The target is the endoribonuclease YbeY from the Patescibacteria group, possibly a single domain of it: MKETLSVINKTKSRIPVLPILRIKNDILGPKYSLSIAYVNEKTSRELNKKWRHKDCPTNVLSFSLSKNSGELILAPSVIKKETKKFNKNFRDLLGFLVIHGMLHLKGMSHSSRMERAEQKNDKKYFGGHRRGHPHDESRRGRV

The starting design is an 84-residue minibinder: SSDERLKRKAKAFAKKARRRFERSKAGSPLALAFDIFYWLVADPDGDLTADEARQVLRRAARILRENGKDPRPIDAVLRILEGR

Here is the predicted structure of the unmutated complex.
């Protein structure tokens, strides 16, 4: 079967290894075509401005492109600035935001159900000694 | 150089495809996809490599197929890039 995950890093940031393919298959299914792009703050801002009408960079943007494909746009520099706010190191926050973005691609909206799904998947894949609650829903990217 | 020529071809294709699909309707999946791809290739902080151009074009071909559109023009560009 052809590849169903594509990752491009257009930044100078080193991106930690994450089990993205396992998480994607679990949340979105093995046939879902997911693309991830790590971008600088300027590109994040321009996409957020054009498609979300919000003129600022953001940590993650989720774009559903078809029933069976979507794109996550992540800004590592923004995410690094938010590590203290979320009480997570960079790897764990990046992993949490990838999960968050995938749940949006699956069609979930911000709700108690989505929060439980986030916590379940975060514990499963990034298992933590920390049990942080989502703090700033407005900064996780919008569909 | 060959890298410059490759970068120009990928950018020209992304721009042409973006323009083609913008007229269909605002917010369409194809218009969105090709706007994203254009911004990936137009990033002012980084050079476009041949591998990155291939990945952007492969993503574009996949999206066209999944939306019932013809990917053959992209496949032709990819054959040229890979034949080098």
């Amino acid at each position: 079967m052809k590849e169903t995950l594509s990752v491009i890093n257009k930044t100078k940031s080193r991106i930690p290894v994450l089990p993205i393919l396992r998480i994607k298959n679990d949340i979105l299914g093995p046939k879902y075509s997911l693309s991830i792009a790590y971008v600088n703050e300027k590109t994040s801002r321009e996409l957020n401005k054009k498609w979300r009408h919000k003129d600022c960079p953001t940590n993650v943007l989720s774009f559903s492109l078809s029933k069976n494909s979507g794109e996550l746009i992540l800004a590592p520099s923004v995410i690094k600035k938010e590590t203290k706010k979320f009480n997570k190191n960079f790897r764990d926050l990046l992993g949490f935001l990838v999960i968050h973005g995938m749940l949006h691609l699956k069609g979930m909206s911000h709700s108690s159900r989505m929060e439980r799904a986030e916590q379940k998947n975060d514990k499963k894949y990034f298992g933590g000694h920390r049990r942080g609650h989502p703090h700033d829903e407005s900064r996780r990217g919008r569909v | 150089s060959s890298d410059e020529r490759l970068k120009r071809k990928a950018k020209a294709f992304a721009k042409k495809a973006r323009r083609r699909f913008e007229r269909s309707k605002a917010g369409s999946p194809l218009a969105l996809a090709f706007d994203i791809f254009y911004w990936l290739v137009a990033d002012p902080d980084g050079d476009l490599t041949a591998d990155e151009a291939r990945q952007v074009l492969r993503r574009a071909a996949r999206i066209l197929r999944e939306n019932g559109k013809d990917p053959r023009p992209i496949d032709a560009v990819l054959r040229i890039l890979e034949g080098r």

The site spans a set of strands and an adjoining helix. Binder helix 2 lies across a hydrophobic patch made of target A37, L47, W51, F63 and L65, while helix 3 runs over target I8, S33 and S35. Target K10, K50 and E71 supply partners for salt bridges. All structures and outcomes here are computed, so experiments might show different effects on binding. Each round makes swaps in the reference, the best design so far.

Round 1 tries A33L+I74Y. A33, in helix 2, rests on target L65, and I74, in helix 4, has no lasting contact with the target. The pair comes out far ahead in the prediction and becomes the reference. L33 only grazes L65, and Y74 stays off the interface. Elsewhere the binder gains a salt bridge to target K42 and hydrogen bonds to K10 and S6, but loses packing on L65 and a bond to S35. A shift in seating may explain the gain, though neither swap can be credited alone.

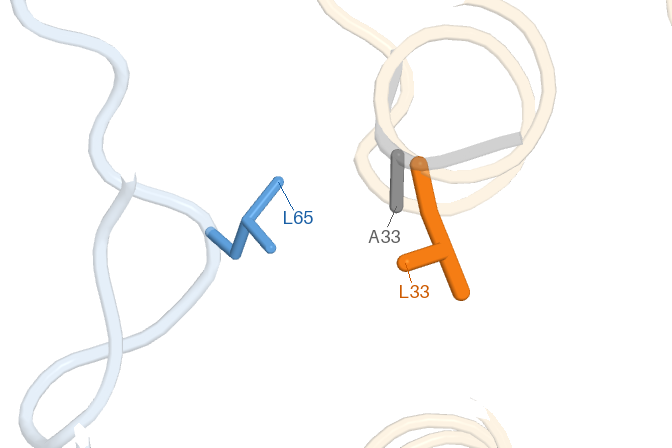
A33L is shown beside target L65, with the old side chain gray, the new one orange and the target blue. Dashes in these pictures mark polar contacts in a single prediction; the discussion ignores those that don't recur across predictions.

Round 2 combines L32I+I36L+R59G+I63T. In helix 2, L32 covers target W51, F63 and L65, and I36 meets F63 and E71. In helix 3, R59 bonds to target S33, G70 and E71, while I63 skims the surface near L65. The prediction puts this variant far behind, with no reliable placement on the target. Losing the arginine to a helix-weakening glycine is one plausible cause.

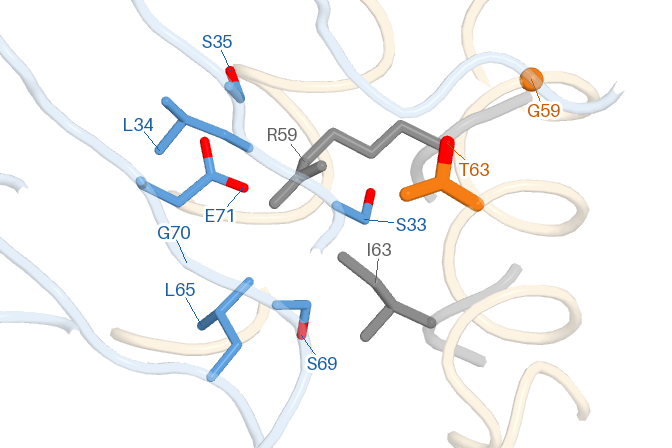
R59G+I63T is overlaid on the earlier pose near target S33, S35, L65 and E71.

Round 3 makes L32K+G46M+R59W+I63L. L32, R59 and I63 start with the same contacts, and loop residue G46 makes a backbone hydrogen bond to target K10. This design also comes out far behind and cannot be placed with confidence. Tryptophan cannot replace the salt bridge to target E71, and lysine brings charge to a hydrophobic patch; either could contribute.

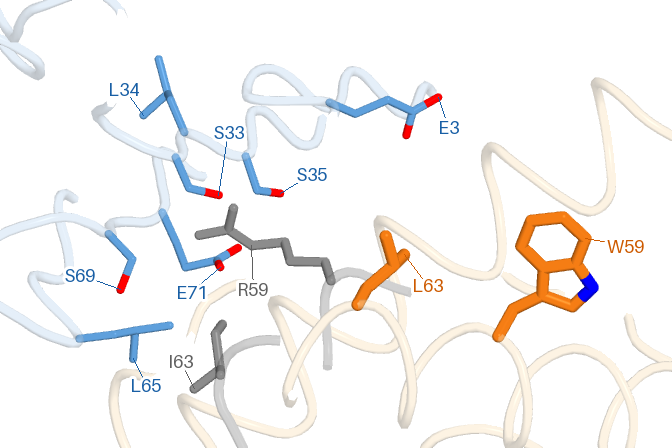
R59W+I63L is overlaid on the earlier pose beside target S33, S35, L65 and E71.

Round 4 introduces L32Q+G46S+K69E+Y74A. L32 lies on target W51, F63 and L65, G46 bonds to target K10, and the other two have no steady partner. The variant comes out ahead in the prediction, and all four swaps carry forward. Q32 still packs against both aromatic rings, S46 only brushes K10, and binder P29 and L33 settle onto L65. Glutamine may cover the rings while tolerating water at its tip, but its contribution is not isolated.

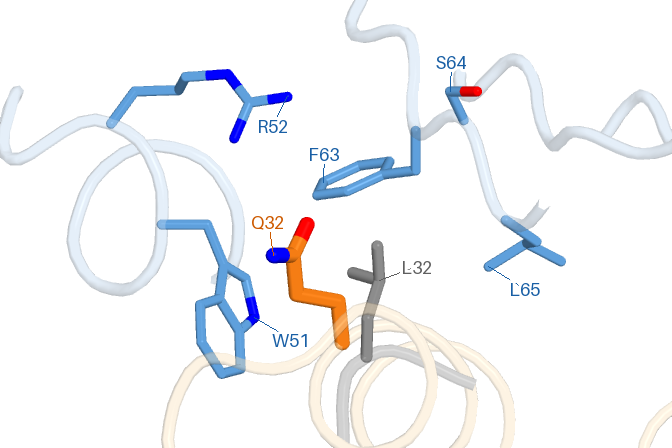
L32Q appears with target W51, F63 and L65.

Round 5 tests D35P+D47S. D35, in helix 2, forms a salt bridge with target K50 and a hydrogen bond to W51, and loop residue D47 has a backbone bond to target K10. The result falls far behind, without a dependable bound pose. Proline is the likelier cause, since it removes the carboxylate and tends to break a helix from within.

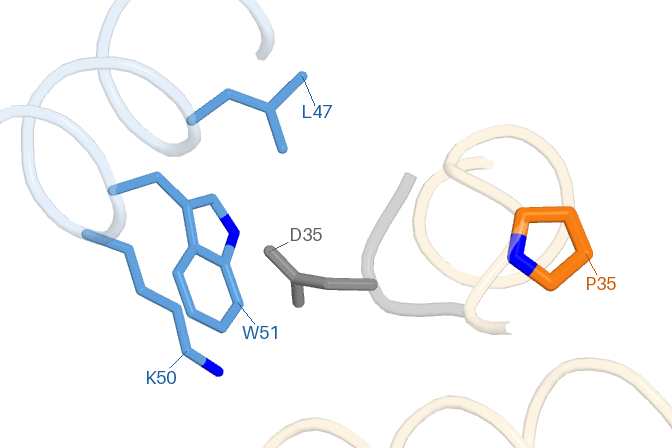
D35P is overlaid on the earlier pose among target L47, K50 and W51.

Round 6 is the single swap P29I, early in helix 2, where proline leans on target L65. In the prediction it comes out far behind. I29 still reaches L65, but binder E22 loses its salt bridge to target K50, and binder I36 leaves L47. Proline suits the first turn of a helix and may set how this one lies across the site.

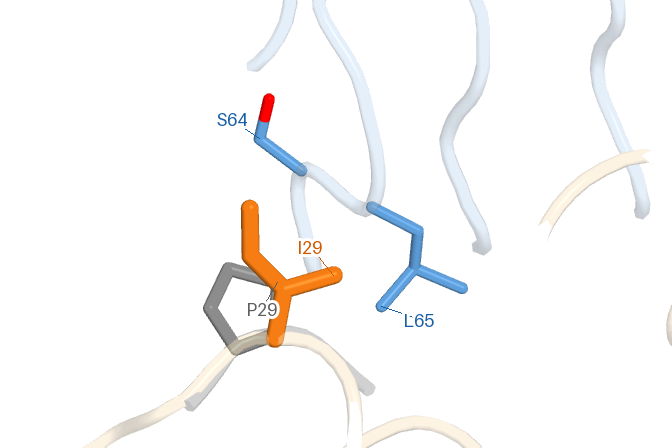
P29I is shown with target S64 and L65.

Round 7 shortens a helix 3 side chain with E52D. E52 touches target I8 and pairs with the charge of K10. The variant comes out about level, and the reference stays. D52 keeps I8 but loses K10, suggesting that this salt bridge adds little by itself.

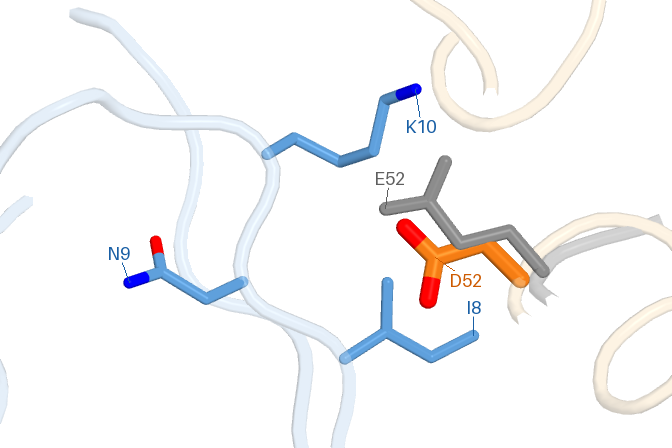
E52D sits beside target I8, N9 and K10.

Round 8 tries L40A in helix 2. L40 packs against target A37 and makes a backbone hydrogen bond to K10. Alanine leaves the design far behind in the prediction, its position on the target uncertain. Because alanine has the same backbone groups, the missing hydrophobic bulk is the probable cause.

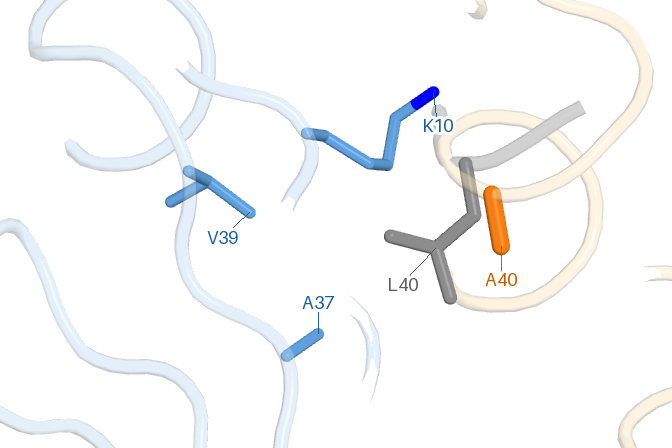
L40A is shown with target K10, A37 and V39.

Round 9 applies D35T to the aspartate that engages target K50 and W51. It comes out far behind. T35 still touches W51, but the salt bridge and hydrogen bond are gone. A neutral, branched side chain seems a poor substitute for a carboxylate serving both partners.

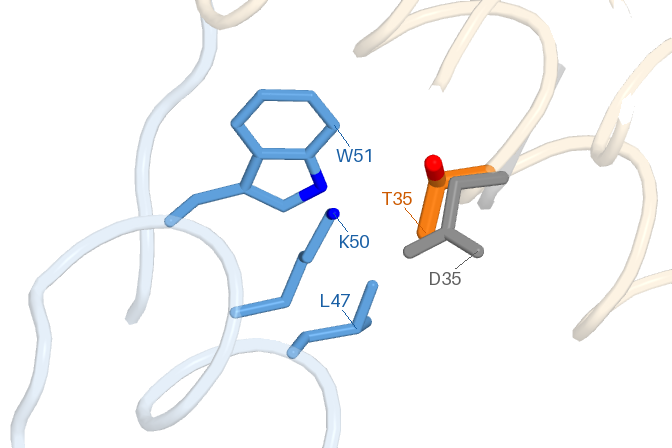
D35T appears with target L47, K50 and W51.

Round 10 lengthens the same partner of target K50 and W51 with D35E. Again the prediction places the variant far behind. E35 keeps the packing and the salt bridge, yet loses the hydrogen bond to W51, and some packing on target E71 goes too. Taken with the threonine result, this suggests that the position needs aspartate's particular reach as well as its charge.

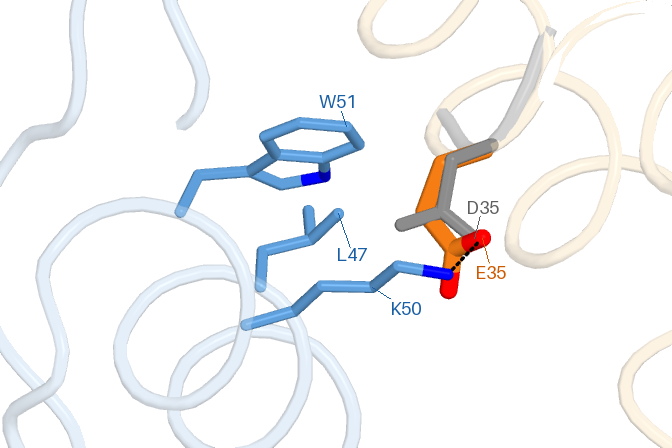
D35E appears with target L47, K50 and W51.

Round 11 restores a starting residue with L33A, where leucine contacts target L65 and E71. The swap comes out ahead and gives a new reference. A33 retains L65, while binder R59 trades its hydrogen bonds to target S33 and G70 for bonds to S6, and binder Q55 gains the backbone of V7. The smaller residue may let helix 3 settle differently. Leucine was part of the gain in round 1, so its effect may depend on context, or that gain may have come from I74Y.

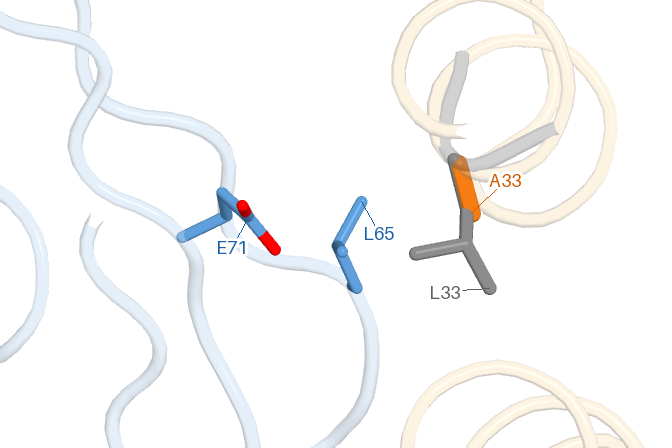
L33A is shown beside target L65 and E71.

Round 12 brings E22Q+A33S+I63M+N67Q. E22, in helix 1, pairs with target K50; A33 and I63 rest on target L65, whose backbone bonds to N67 in helix 3. The combination lands far behind in the prediction. M63 and Q67 both pack against L65, but S33 hardly reaches it, and Q22 only grazes K50. The lost charge pair and a polar group beside L65 are both possible causes.

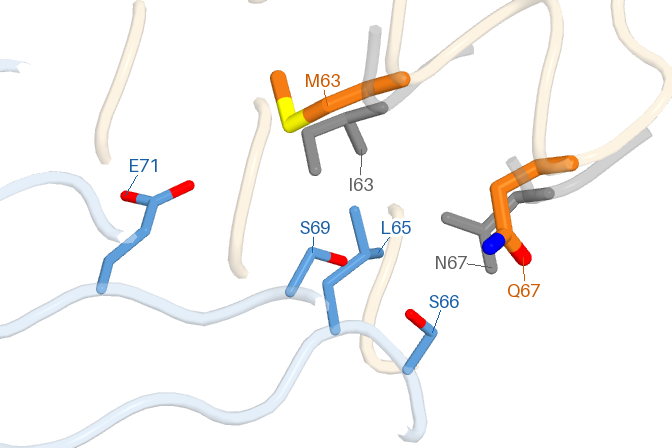
I63M+N67Q is shown near target L65, S66 and S69.

Round 13 makes G27A+D43E+L48Y+E52M. In the loops, G27 brushes target W51, L48 brushes K10, and D43 forms a salt bridge with K42; E52 contacts target I8 and K10. The variant comes out behind. A27, E43 and Y48 make only glancing contacts, and M52 keeps just I8. Since the K10 salt bridge was dispensable in round 7, losing the one to K42 may matter more.

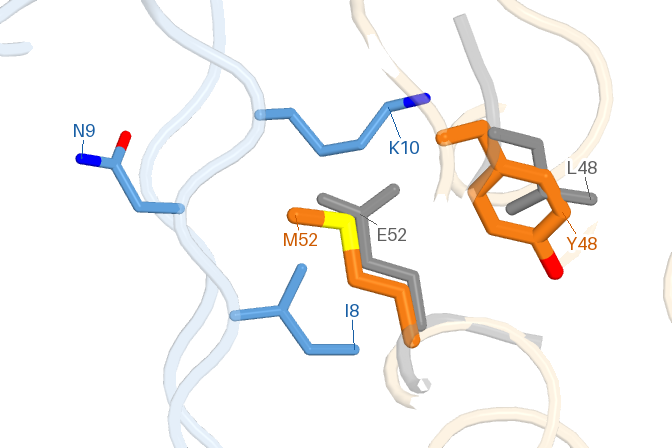
E52M+L48Y appears beside target I8, N9 and K10.

Round 14 tests A50M+N67H in helix 3. A50 has no regular target contact, and N67 bonds to the backbone of target L65. The prediction has this pair behind the reference. M50 remains off the interface, while H67 lies against target L65 and S66 without the hydrogen bond. Packing may not repay that loss, although an effect of M50 on the fold cannot be excluded.

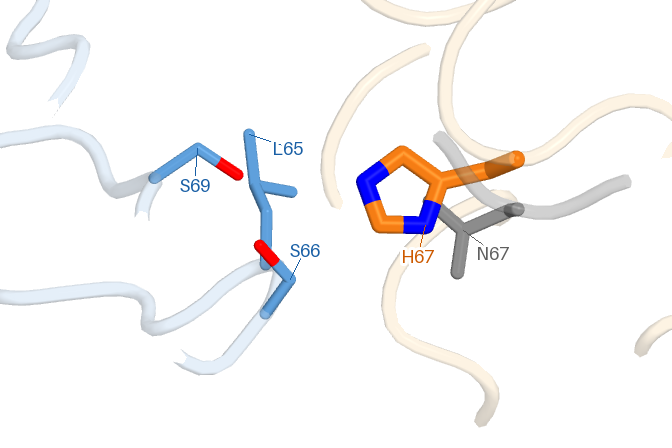
N67H is shown with target L65, S66 and S69.

Round 15 combines E22Y+Q32M+W39K+I63H. E22 pairs with target K50, Q32 covers W51 and F63, W39 spreads from helix 2 over target K42, T43, E46 and L47, and I63 meets L65. The design comes out far behind. All the new side chains touch the target, but K50 loses its salt bridges to both binder positions 22 and 35. That loss, along with removal of the broad tryptophan ring, could account for the result.

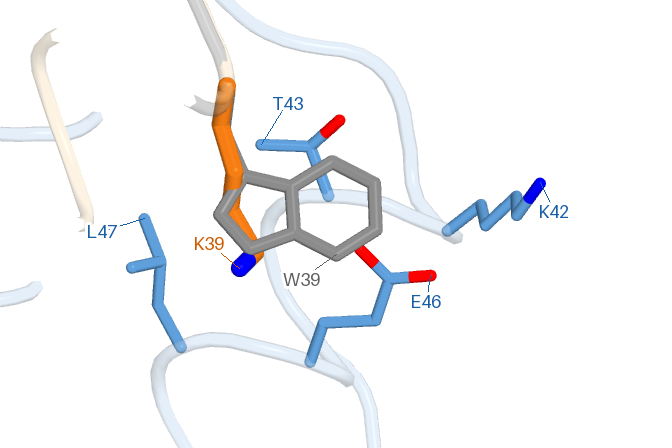
W39K faces target K42, T43, E46 and L47.

Round 16 revisits the proline on target L65 with P29S. Serine comes out behind in the prediction, by less than isoleucine did. It still contacts L65, so the contacts offer no explanation. Both swaps fit the idea that proline's constrained backbone is what counts.

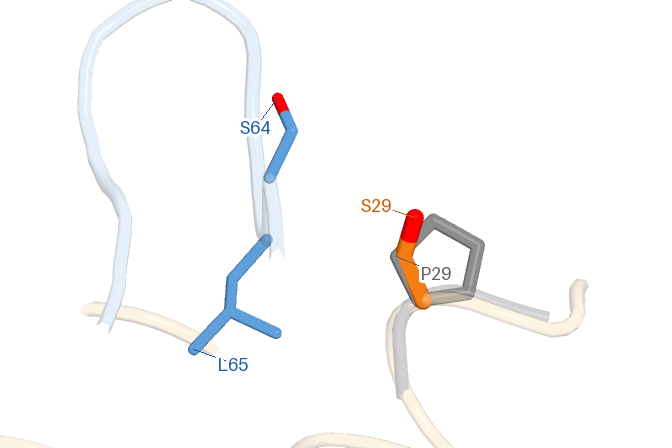
P29S is shown with target S64 and L65.

Round 17 tries E22I+F37M. E22 has its salt bridge to target K50, and F37, in helix 2, lightly touches target E71. Together the swaps come out far behind. I22 scarcely meets K50, and M37 has no stable target contact. Every variant lacking the acid at position 22 has fallen far behind, which implicates the salt bridge, though each carries other swaps.

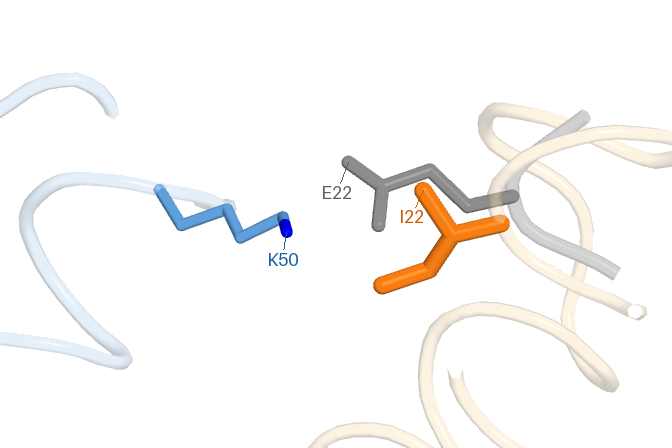
E22I appears beside target K50.

Round 18 introduces P29E+F37L+L40F+V56A. P29 and L40 rest on target L65 and A37, while F37 and the helix 3 residue V56 graze target E71 and I8. The prediction leaves this variant far behind and finds no convincing pose. Positions 29 and 40 have each been sensitive alone, so either swap might suffice; phenylalanine may fit poorly where leucine sat.

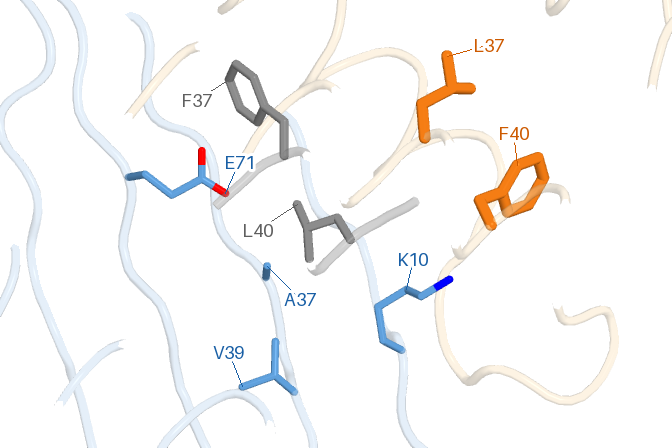
L40F+F37L is overlaid on the earlier pose near target K10, A37 and E71.

Round 19 makes R18T+Q55T+R59Q+I63K. R18, in helix 1, sits near the like charge of target K50. Q55 and R59 bond to the target strands around S6, R59 also pairs with E71, and I63 touches L65. The variant comes out far behind, with no trustworthy placement. Disrupting the helix 3 contacts probably outweighs any relief of repulsion at K50.

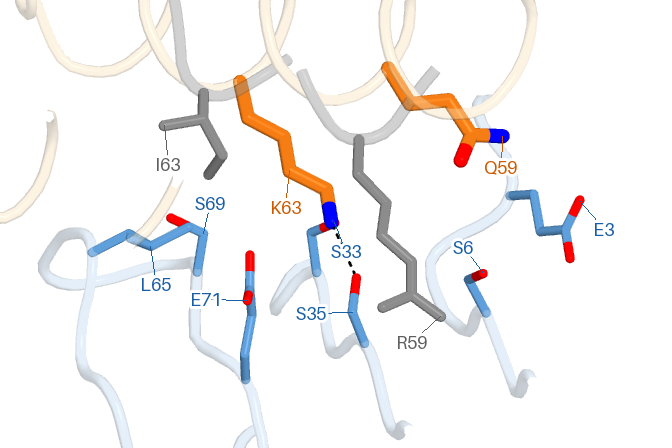
R59Q+I63K is shown near target S6, S35, L65 and E71.

The best design overall is the reference from round 11: SSDERLKRKAKAFAKKARRRFERSKAGSPLAQAFDIFYWLVADPDSDLTADEARQVLRRAARILRENGEDPRPADAVLRILEGR

It differs from the start by L32Q+G46S+K69E+I74A and comes out far ahead of it, with a confidently predicted interface. Of the changed residues, only Q32 makes substantial target contact, so direct contacts explain the gain only in part.

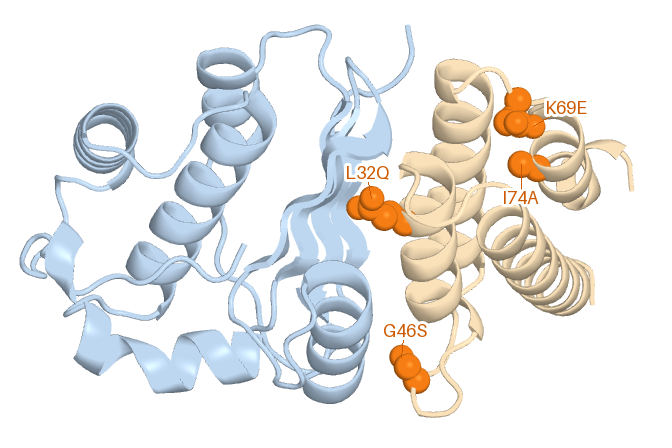
The final complex has the target in pale blue and the binder in pale orange, with side chains that differ from the start as orange spheres.

The predictions favor a binder whose helix 2 fits the hydrophobic patch closely: proline at 29 and a small alanine at 33 against target L65, aspartate at 35 for K50 and W51, and leucine at 40 over A37. Single swaps support each of these choices. Evidence from combined swaps is less direct, but favors glutamine at 32, isoleucine at 36 and tryptophan at 39, with acids at 22 and 43 facing target K50 and K42. On helix 3 it favors Q55 and R59 bonding to the target strands, and I63 and N67 holding target L65, while position 52 accepts either acid. The changes to avoid are replacing the helix-opening proline, altering the length or charge of D35, trimming L40, and probably removing the charged partners of target K50 and E71.